Q: What surface of the target does the binder cover, and what are the starting sequences?

A: The target is a cyclase from the Terrabacteria group, possibly a single domain of it. The binder, a nanobody, covers a helical stretch and the neighbouring strand. All structures and binding outcomes here come from a computational model, and none is measured.

Target: MDLLILAHLKSSFEDWKAVFDGDEAARSQFITGKVLVGKADEDTAMIVAYGVDMEALGAFMGAPEFAERTAAYVSGHSVYSLSEMGPPS

Starting nanobody: QVQLQESGGGSVQAGGSLKLSCAASGRSFSILTMGWFRQAPGQDREFVATINWNGSTKYADSVKGRFTISRDNAKNTGYLQMNSLKPEDTAVYYCAAFVVEYSSPFIWGWYWGQGTQVTVSS

Predicted structure:
Amino acid sequence: MDLLILAHLKSSFEDWKAVFDGDEAARSQFITGKVLVGKADEDTAMIVAYGVDMEALGAFMGAPEFAERTAAYVSGHSVYSLSEMGPPS
Amino acid sequence: QVQLQESGGGSVQAGGSLKLSCAASGRSFSILTMGWFRQAPGQDREFVATINWNGSTKYADSVKGRFTISRDNAKNTGYLQMNSLKPEDTAVYYCAAFVVEYSSPFIWGWYWGQGTQVTVSS
């Protein structure tokens, strides 16, 4: 599954990004494609992830370790699915 | 917005028991993980127990065999039965839940209770 995730920040983007980058090895076990990260505004990080195992993502984010390391940085995540668009008919 | 409300904290003698409850309320949500953390004065907050949507549980070594986590999905409520309490169990206990809110878009996040004091005297 390909996703756009908006992380709703409680910290600066840079402080959040440091925590996010620390998880790369764990994420690579269930995300097979690219992961792109950007700052949308002072309160929002954007993550585009390709090839996500949704069950593994839920288990990863729902682990107590994730809760502990992210509590000061995010209040939650808005999650959208992505699809390629064809040309107008 | 999901809110978590703890209850059941208090003071007991060593060897006693307490049962904590955590009720989740809000609009259109599911709880994937429900759990308890605790923090004693001067200590970092520590993991106590979690229970997943499928009933799978995990416990900190310090509480295994004495504490039992459970959940009632119909009531969106989690429980922590604490038996054979020791003075070392004295802490503020925080309920936490990993929730999916069925808003537009769906929101995935951890919610935390305000904490309930548990005091175990010798």

Numbering runs sequentially along each chain, without an antibody scheme. Every mutation is in the nanobody, and each candidate is built on and compared with the running best.

Q: What comes of arginine in place of Gly109, in CDR3?

A: Predicted affinity is higher, and this becomes the running best. Glycine only grazes the target's Gly76, whereas arginine hydrogen-bonds to the backbone of target Ser75, plausibly anchoring the loop to the strand. The nanobody's Trp53 also gains packing on target Gly58, while its Trp108 loses a hydrogen bond to target His77.

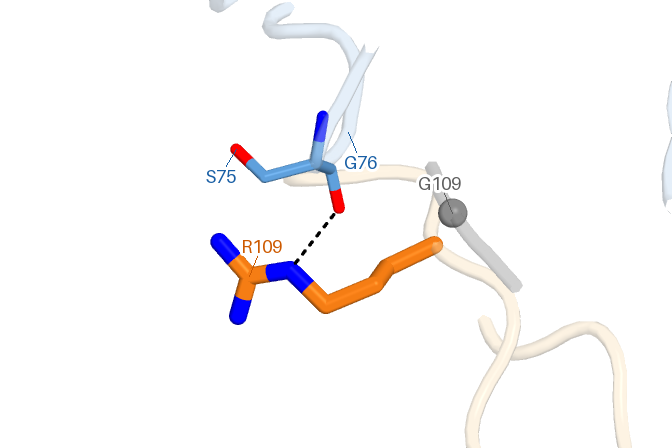
Arginine in place of Gly109 near Ser75 and Gly76, with the old side chain gray, the new one orange and target residues blue. These views use one predicted model apiece and draw its polar contacts as dashes; only those that persist from model to model count as bonds in the text.

Q: And leucine in place of Phe106, in the same loop?

A: The candidate ranks better, so leucine is carried forward. In the running best, phenylalanine makes little contact with the target strand. With leucine, a backbone-to-backbone hydrogen bond to target Val79, present in the starting design, returns, and the nanobody's Trp108 gains packing on target Gly58. The smaller side chain may let the loop settle closer.

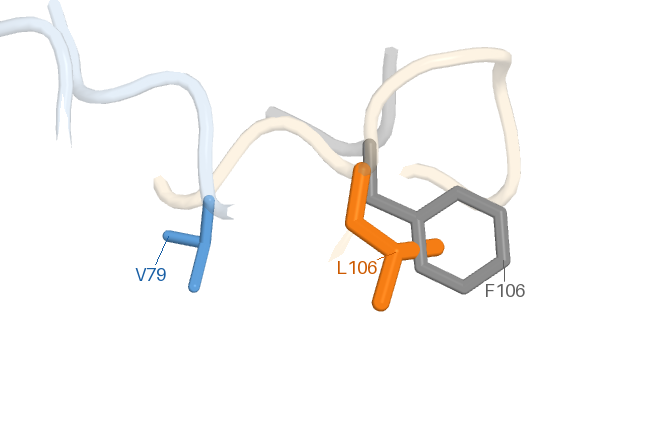
Leucine in place of Phe106, beside target Val79.

Q: What about asparagine in place of Ser28, in CDR1?

A: Predicted affinity is about the same, and the running best stands. Neither residue makes lasting contact with the target.

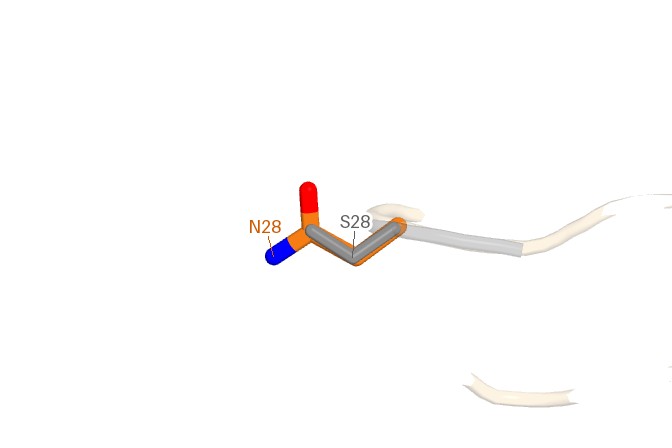
Asparagine in place of Ser28, with no target residue near enough to draw.

Q: Suppose asparagine in place of Ser28 comes with proline in place of Leu32, in CDR1, and arginine in place of Asn52, in CDR2?

A: The ranking hardly moves, and none is kept. Arg52 newly packs on target Ala59 and hydrogen-bonds to its backbone, while Pro32 gives up leucine's faint touch on target Gly58. Packing grows around the nanobody's Arg109, Trp110 and Trp112 but shrinks at its Thr33 and Trp53, so gains and losses may cancel.

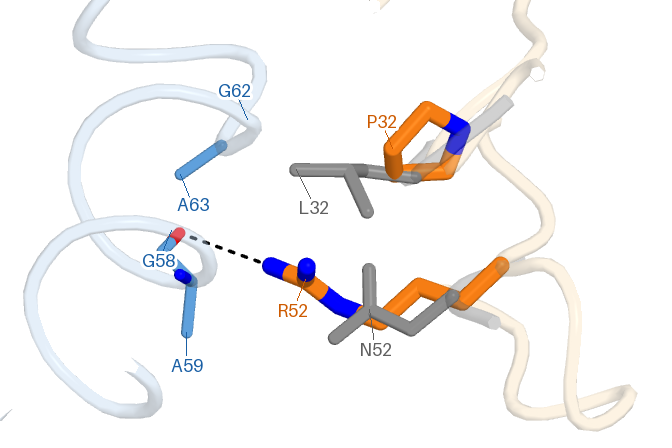
Arginine in place of Asn52 and proline in place of Leu32, with target Gly58, Ala59, Gly62 and Ala63.

Q: How does aspartate in place of Pro105, in CDR3, fare?

A: It is a far poorer predicted binder and is dropped. Proline packs on the target's Ser78 and Tyr80; aspartate offers only a backbone hydrogen bond to that serine. The nanobody's Leu106 loses its bond to target Val79, and Trp108 its packing on target Gly58. Proline's rigid ring probably helps hold the loop against the strand.

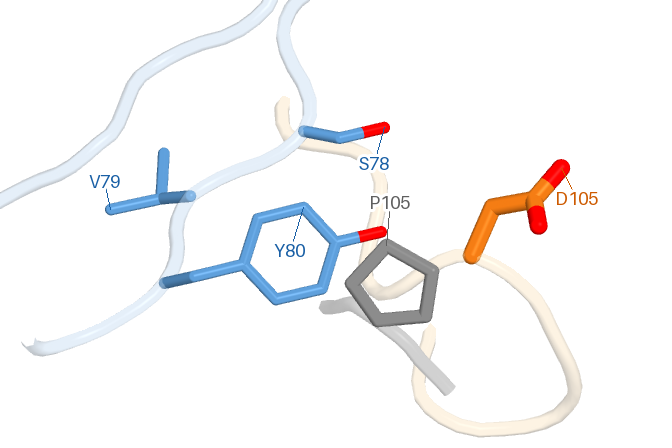
Aspartate in place of Pro105, with target Ser78, Val79 and Tyr80.

Q: What does threonine in place of Phe98, also in CDR3, do?

A: It is expected to hurt greatly, so phenylalanine stays. The ring lies on the target's Met61 and Gly62, and with threonine the model cannot place the nanobody reliably. Glycine leaves a helix surface exposed, which a broad ring likely covers better than a short polar side chain.

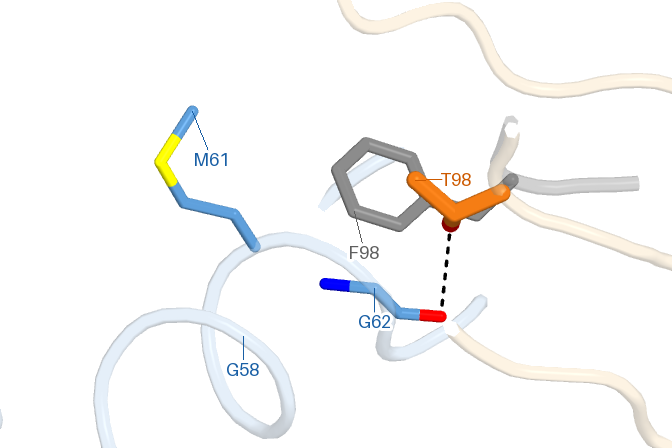
Threonine in place of Phe98, with target Gly58, Met61 and Gly62.

Q: What about arginine in place of Trp53, in CDR2, with tyrosine in place of Pro105 and glutamine in place of Arg109?

A: This candidate ranks far worse and is set aside. Arg53 loses tryptophan's packing on target Glu55. Yet Tyr105 still packs on target Ser78 and Tyr80, Gln109 keeps the bond to target Ser75, and the nanobody's Phe47 gains a backbone hydrogen bond to target Glu68. The contacts do not account for so large a drop.

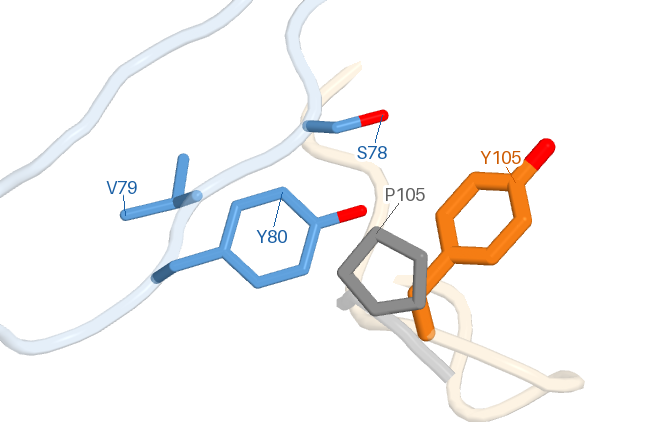
Tyrosine in place of Pro105, with target Ser78, Val79 and Tyr80.

Q: And serine in place of Trp53, together with asparagine in place of Ser28 and proline in place of Leu32?

A: This is a better predicted binder, and all three mutations enter the running best. None of the new residues steadily touches the target, so the contacts with target Glu55 and Gly58 at these positions go. The nanobody's Trp110 gains packing on target Ala63 and its framework Trp112 on target Ala67, while Thr33 loses packing on target Gly62. Those shifts also appear in the Arg52 candidate, so they do not fully explain the gain. Shedding bulk may help, but no mutation can take sole credit.

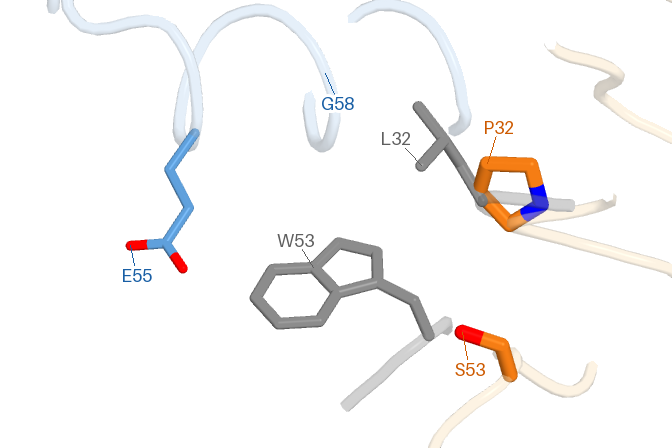
Serine in place of Trp53 and proline in place of Leu32, with target Glu55 and Gly58.

Q: What happens with isoleucine in place of Thr33, in CDR1, plus alanine in place of Phe98 and tyrosine in place of Trp110, in CDR3?

A: Predicted affinity is much lower, and the running best holds. Thr33 hydrogen-bonds to the backbone of target Gly62 and Trp110 to that of target Met61, while both original rings pack on the helical surface. No dependable pose remains, perhaps because this cluster is disrupted on several sides at once.

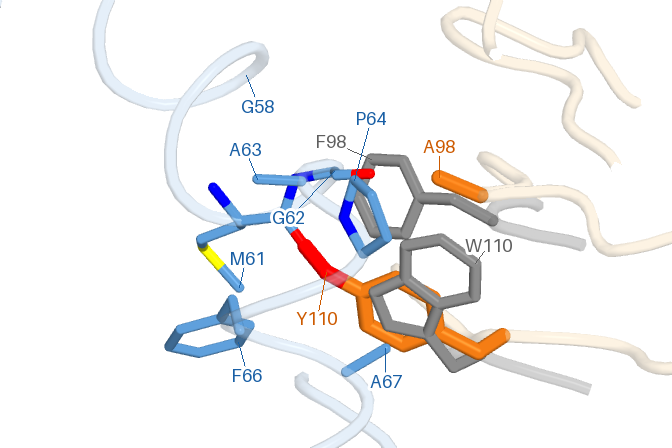
Tyrosine in place of Trp110 and alanine in place of Phe98, with target residues including Met61, Gly62 and Ala67.

Q: How about valine in place of Thr33, valine in place of Pro105 and aspartate in place of Ile107, in CDR3?

A: The set ranks much worse and is discarded. Val33 packs on target Gly62 but lacks threonine's hydrogen-bonding hydroxyl, and Val105 keeps only the packing on target Tyr80. Asp107 bonds to target Ser78, which isoleucine merely brushes, but the nanobody's Trp110 and Trp112 lose packing on target Ala63 and Ala67. The losses apparently outweigh the new bond.

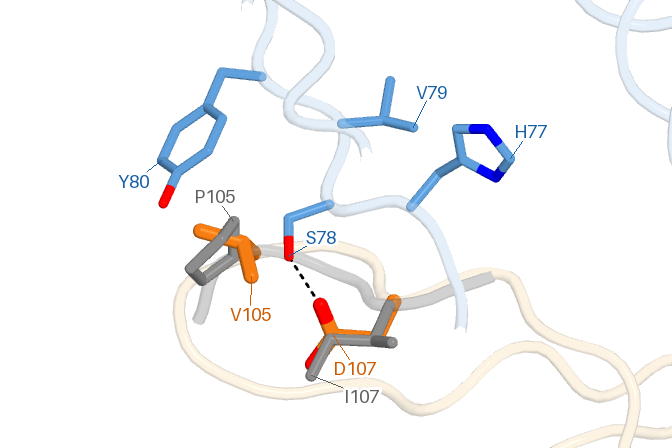
Valine in place of Pro105 and aspartate in place of Ile107, along target His77 to Tyr80.

Q: What is the effect of tyrosine in place of Lys58, in CDR2?

A: Predicted binding is essentially unchanged, and lysine stays. Its salt bridge with target Glu65 vanishes, and tyrosine makes no stable contact. That charge pair seems to contribute little, as is common where water competes for the charges.

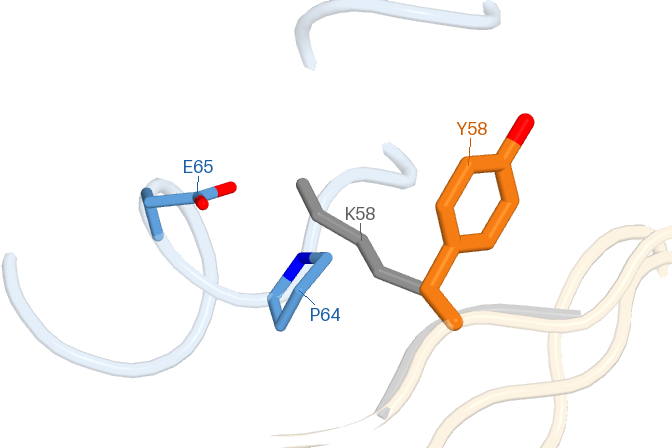
Tyrosine in place of Lys58, with target Pro64 and Glu65.

Q: And tryptophan in place of Arg109?

A: The candidate is a much poorer predicted binder, so arginine remains. Tryptophan keeps the hydrogen bond to target Ser75 and extends the packing from target Gly76 to Val74 and Ser75. These contacts leave the drop unexplained; arginine's charge or flexibility may matter.

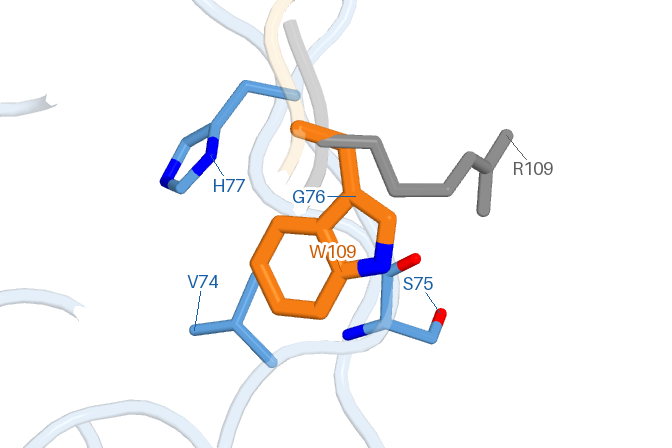
Tryptophan in place of Arg109, along target Val74 to His77.

Q: What about aspartate in place of Pro105, isoleucine in place of Leu106 and glycine in place of Arg109?

A: Together they are expected to hurt badly, and none is adopted. Asp105 bonds to and packs on target Tyr80 but leaves target Ser78, and Ile106 retains the bond to target Val79. Gly109 forfeits the bond to target Ser75. The nanobody's Trp108 regains a bond to target His77, while Trp110 loses target Ala63. The result fits the earlier single comparisons favoring Pro105 and Arg109.

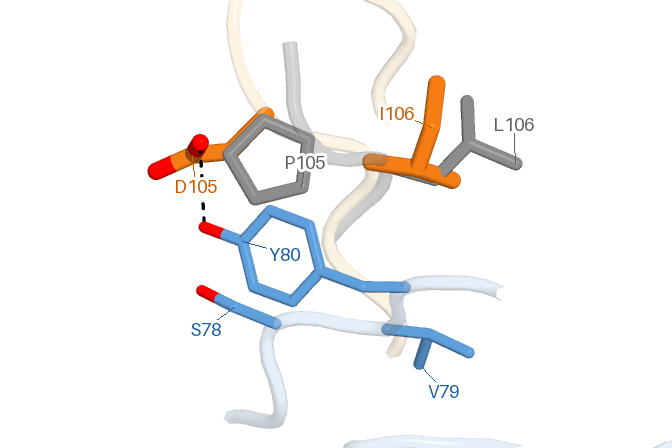
Aspartate in place of Pro105 and isoleucine in place of Leu106, with target Ser78, Val79 and Tyr80.

Q: How does asparagine in place of Pro105 compare?

A: It ranks worse, and proline is retained. Asparagine hydrogen-bonds to target Ser78 and Tyr80 and packs on the tyrosine, but no longer on the serine. Polar bonds seem a poor substitute for proline's shape.

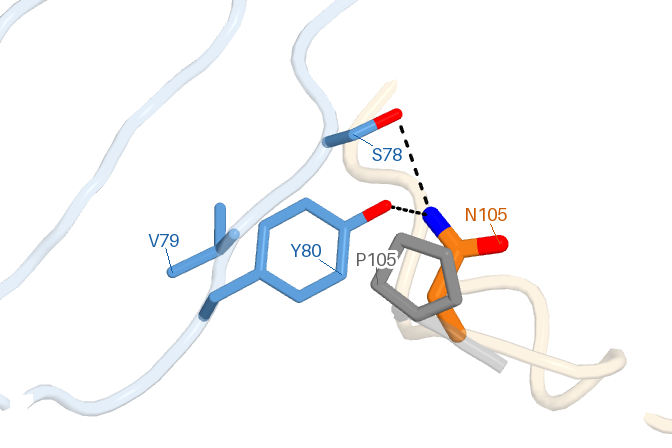
Asparagine in place of Pro105, with target Ser78, Val79 and Tyr80.

Q: And isoleucine in place of Leu106, on its own?

A: Predicted affinity stays roughly level, so leucine is kept. Both residues bond to target Val79 through the backbone, which presumably tolerates either of these similar side chains.

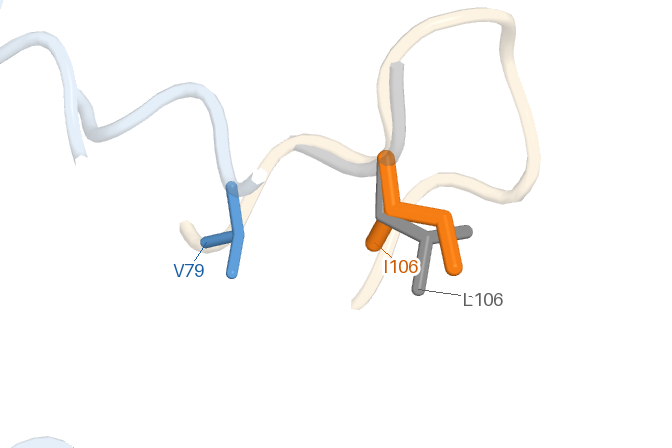
Isoleucine in place of Leu106, beside target Val79.

Q: What follows from glycine in place of Pro105, phenylalanine in place of Trp108 and tyrosine in place of Trp110, all in CDR3?

A: Predicted affinity falls steeply, and the candidate is dropped. Trp108 spans the target's Met54, Leu57, Gly58, Met61 and Val79 and pairs its backbone with target His77. The new pose is too uncertain to interpret. Smaller rings and a looser loop could each contribute.

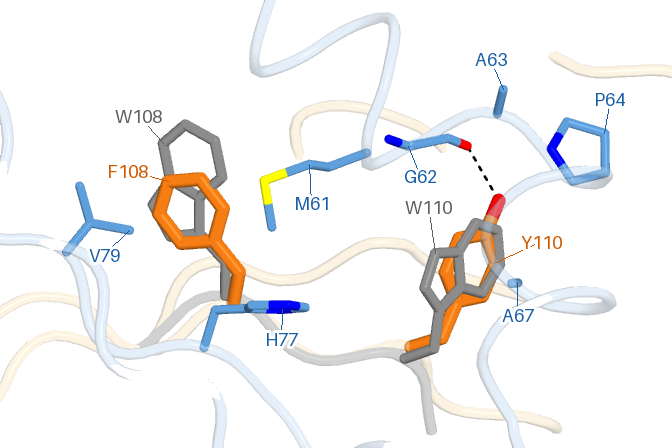
Phenylalanine in place of Trp108 and tyrosine in place of Trp110, with target residues including Met61, Ala67, His77 and Val79.

Q: What about arginine in place of Pro105?

A: It ranks far below the running best, which stands. The packing on target Ser78 and Tyr80 disappears, leaving only a glancing contact with target His8. A long, flexible side chain apparently cannot stand in for the compact ring.

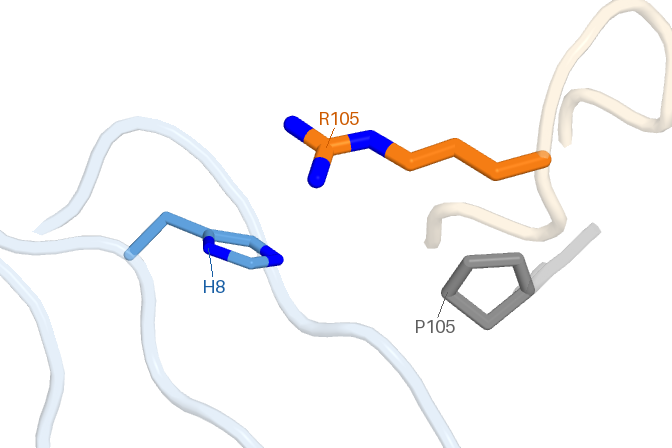
Arginine in place of Pro105 near target His8, with the old binder laid onto the new pose.

Q: And lysine in place of Phe98, asparagine in place of Leu106 and lysine in place of Arg109?

A: The result is a far poorer predicted binder and is not kept. The original residues touch the target's Met61, Gly62, Val79, Ser75 and Gly76, and no trustworthy pose emerges without them. A charge on the Phe98 patch is a plausible cause, though it is not isolated.

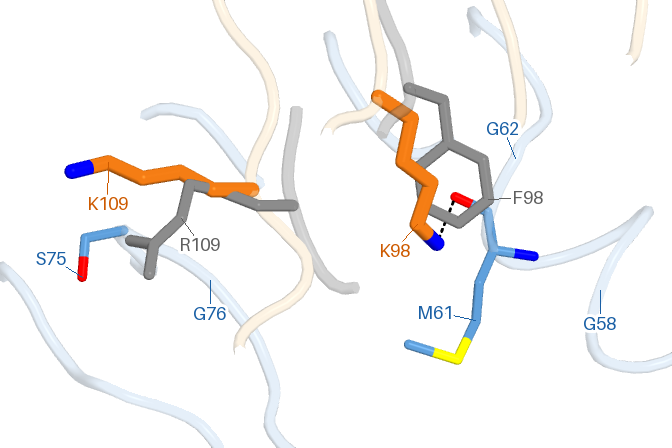
Lysine in place of both Phe98 and Arg109, with target Gly58, Met61, Gly62, Ser75 and Gly76.

Q: What about isoleucine in place of Phe98, proline in place of Leu106 and asparagine in place of Trp110?

A: Predicted affinity is far lower, and the running best is unchanged. The model settles on no clear pose. Both rings over target Met61 and Gly62 are gone, and proline has no backbone NH to offer target Val79, so any of these changes could be responsible.

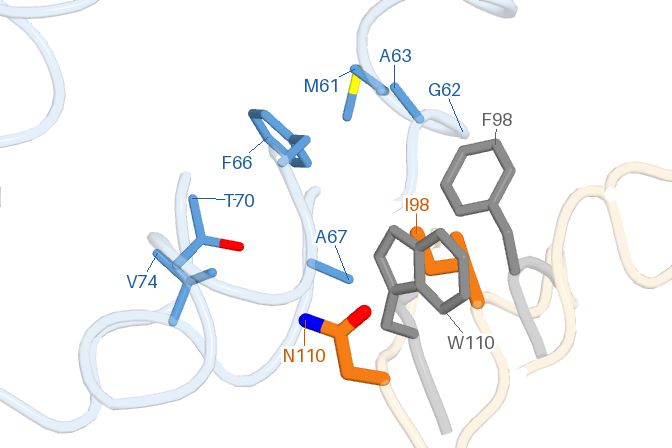
Asparagine in place of Trp110 and isoleucine in place of Phe98, with target residues including Met61, Gly62 and Ala67.

Q: Which design is best overall?

A: It is the nanobody carrying Asn28, Pro32, Ser53, Leu106 and Arg109. It ranks far better than the start, with a confidently predicted interface.

Final nanobody: QVQLQESGGGSVQAGGSLKLSCAASGRNFSIPTMGWFRQAPGQDREFVATINSNGSTKYADSVKGRFTISRDNAKNTGYLQMNSLKPEDTAVYYCAAFVVEYSSPLIWRWYWGQGTQVTVSS

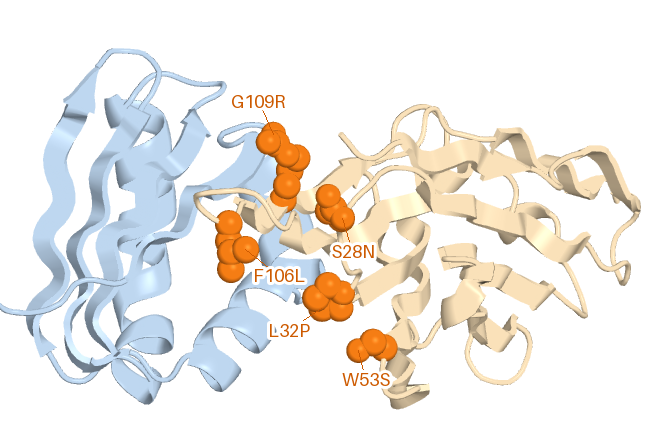
The final complex, with the target pale blue, the nanobody pale orange and side chains that differ from the start as orange spheres.

Q: What does this target want from a binder?

A: On the helical surface, the predictions favor large aromatic side chains: the nanobody's Phe98 and Trp110 over target Met61 and Gly62, and Trp108 reaching from the helix to the strand. Only Phe98 is changed alone, so the case for the tryptophans is less direct. The nanobody's Thr33 bonds to the target backbone, and its Phe37, Phe47 and Thr50 pack on target Pro64.

Along the strand, they favor rigid proline at nanobody position 105, leucine or isoleucine at 106 to pair with target Val79, and arginine at 109 to reach target Ser75. Away from this core, the Lys58 salt bridge looks dispensable, and a small residue at 53 suits the accompanying CDR1 mutations.

They argue against shrinking the aromatic cluster, replacing Pro105 with a polar or charged residue, or putting tryptophan at 109, even when the change adds contacts.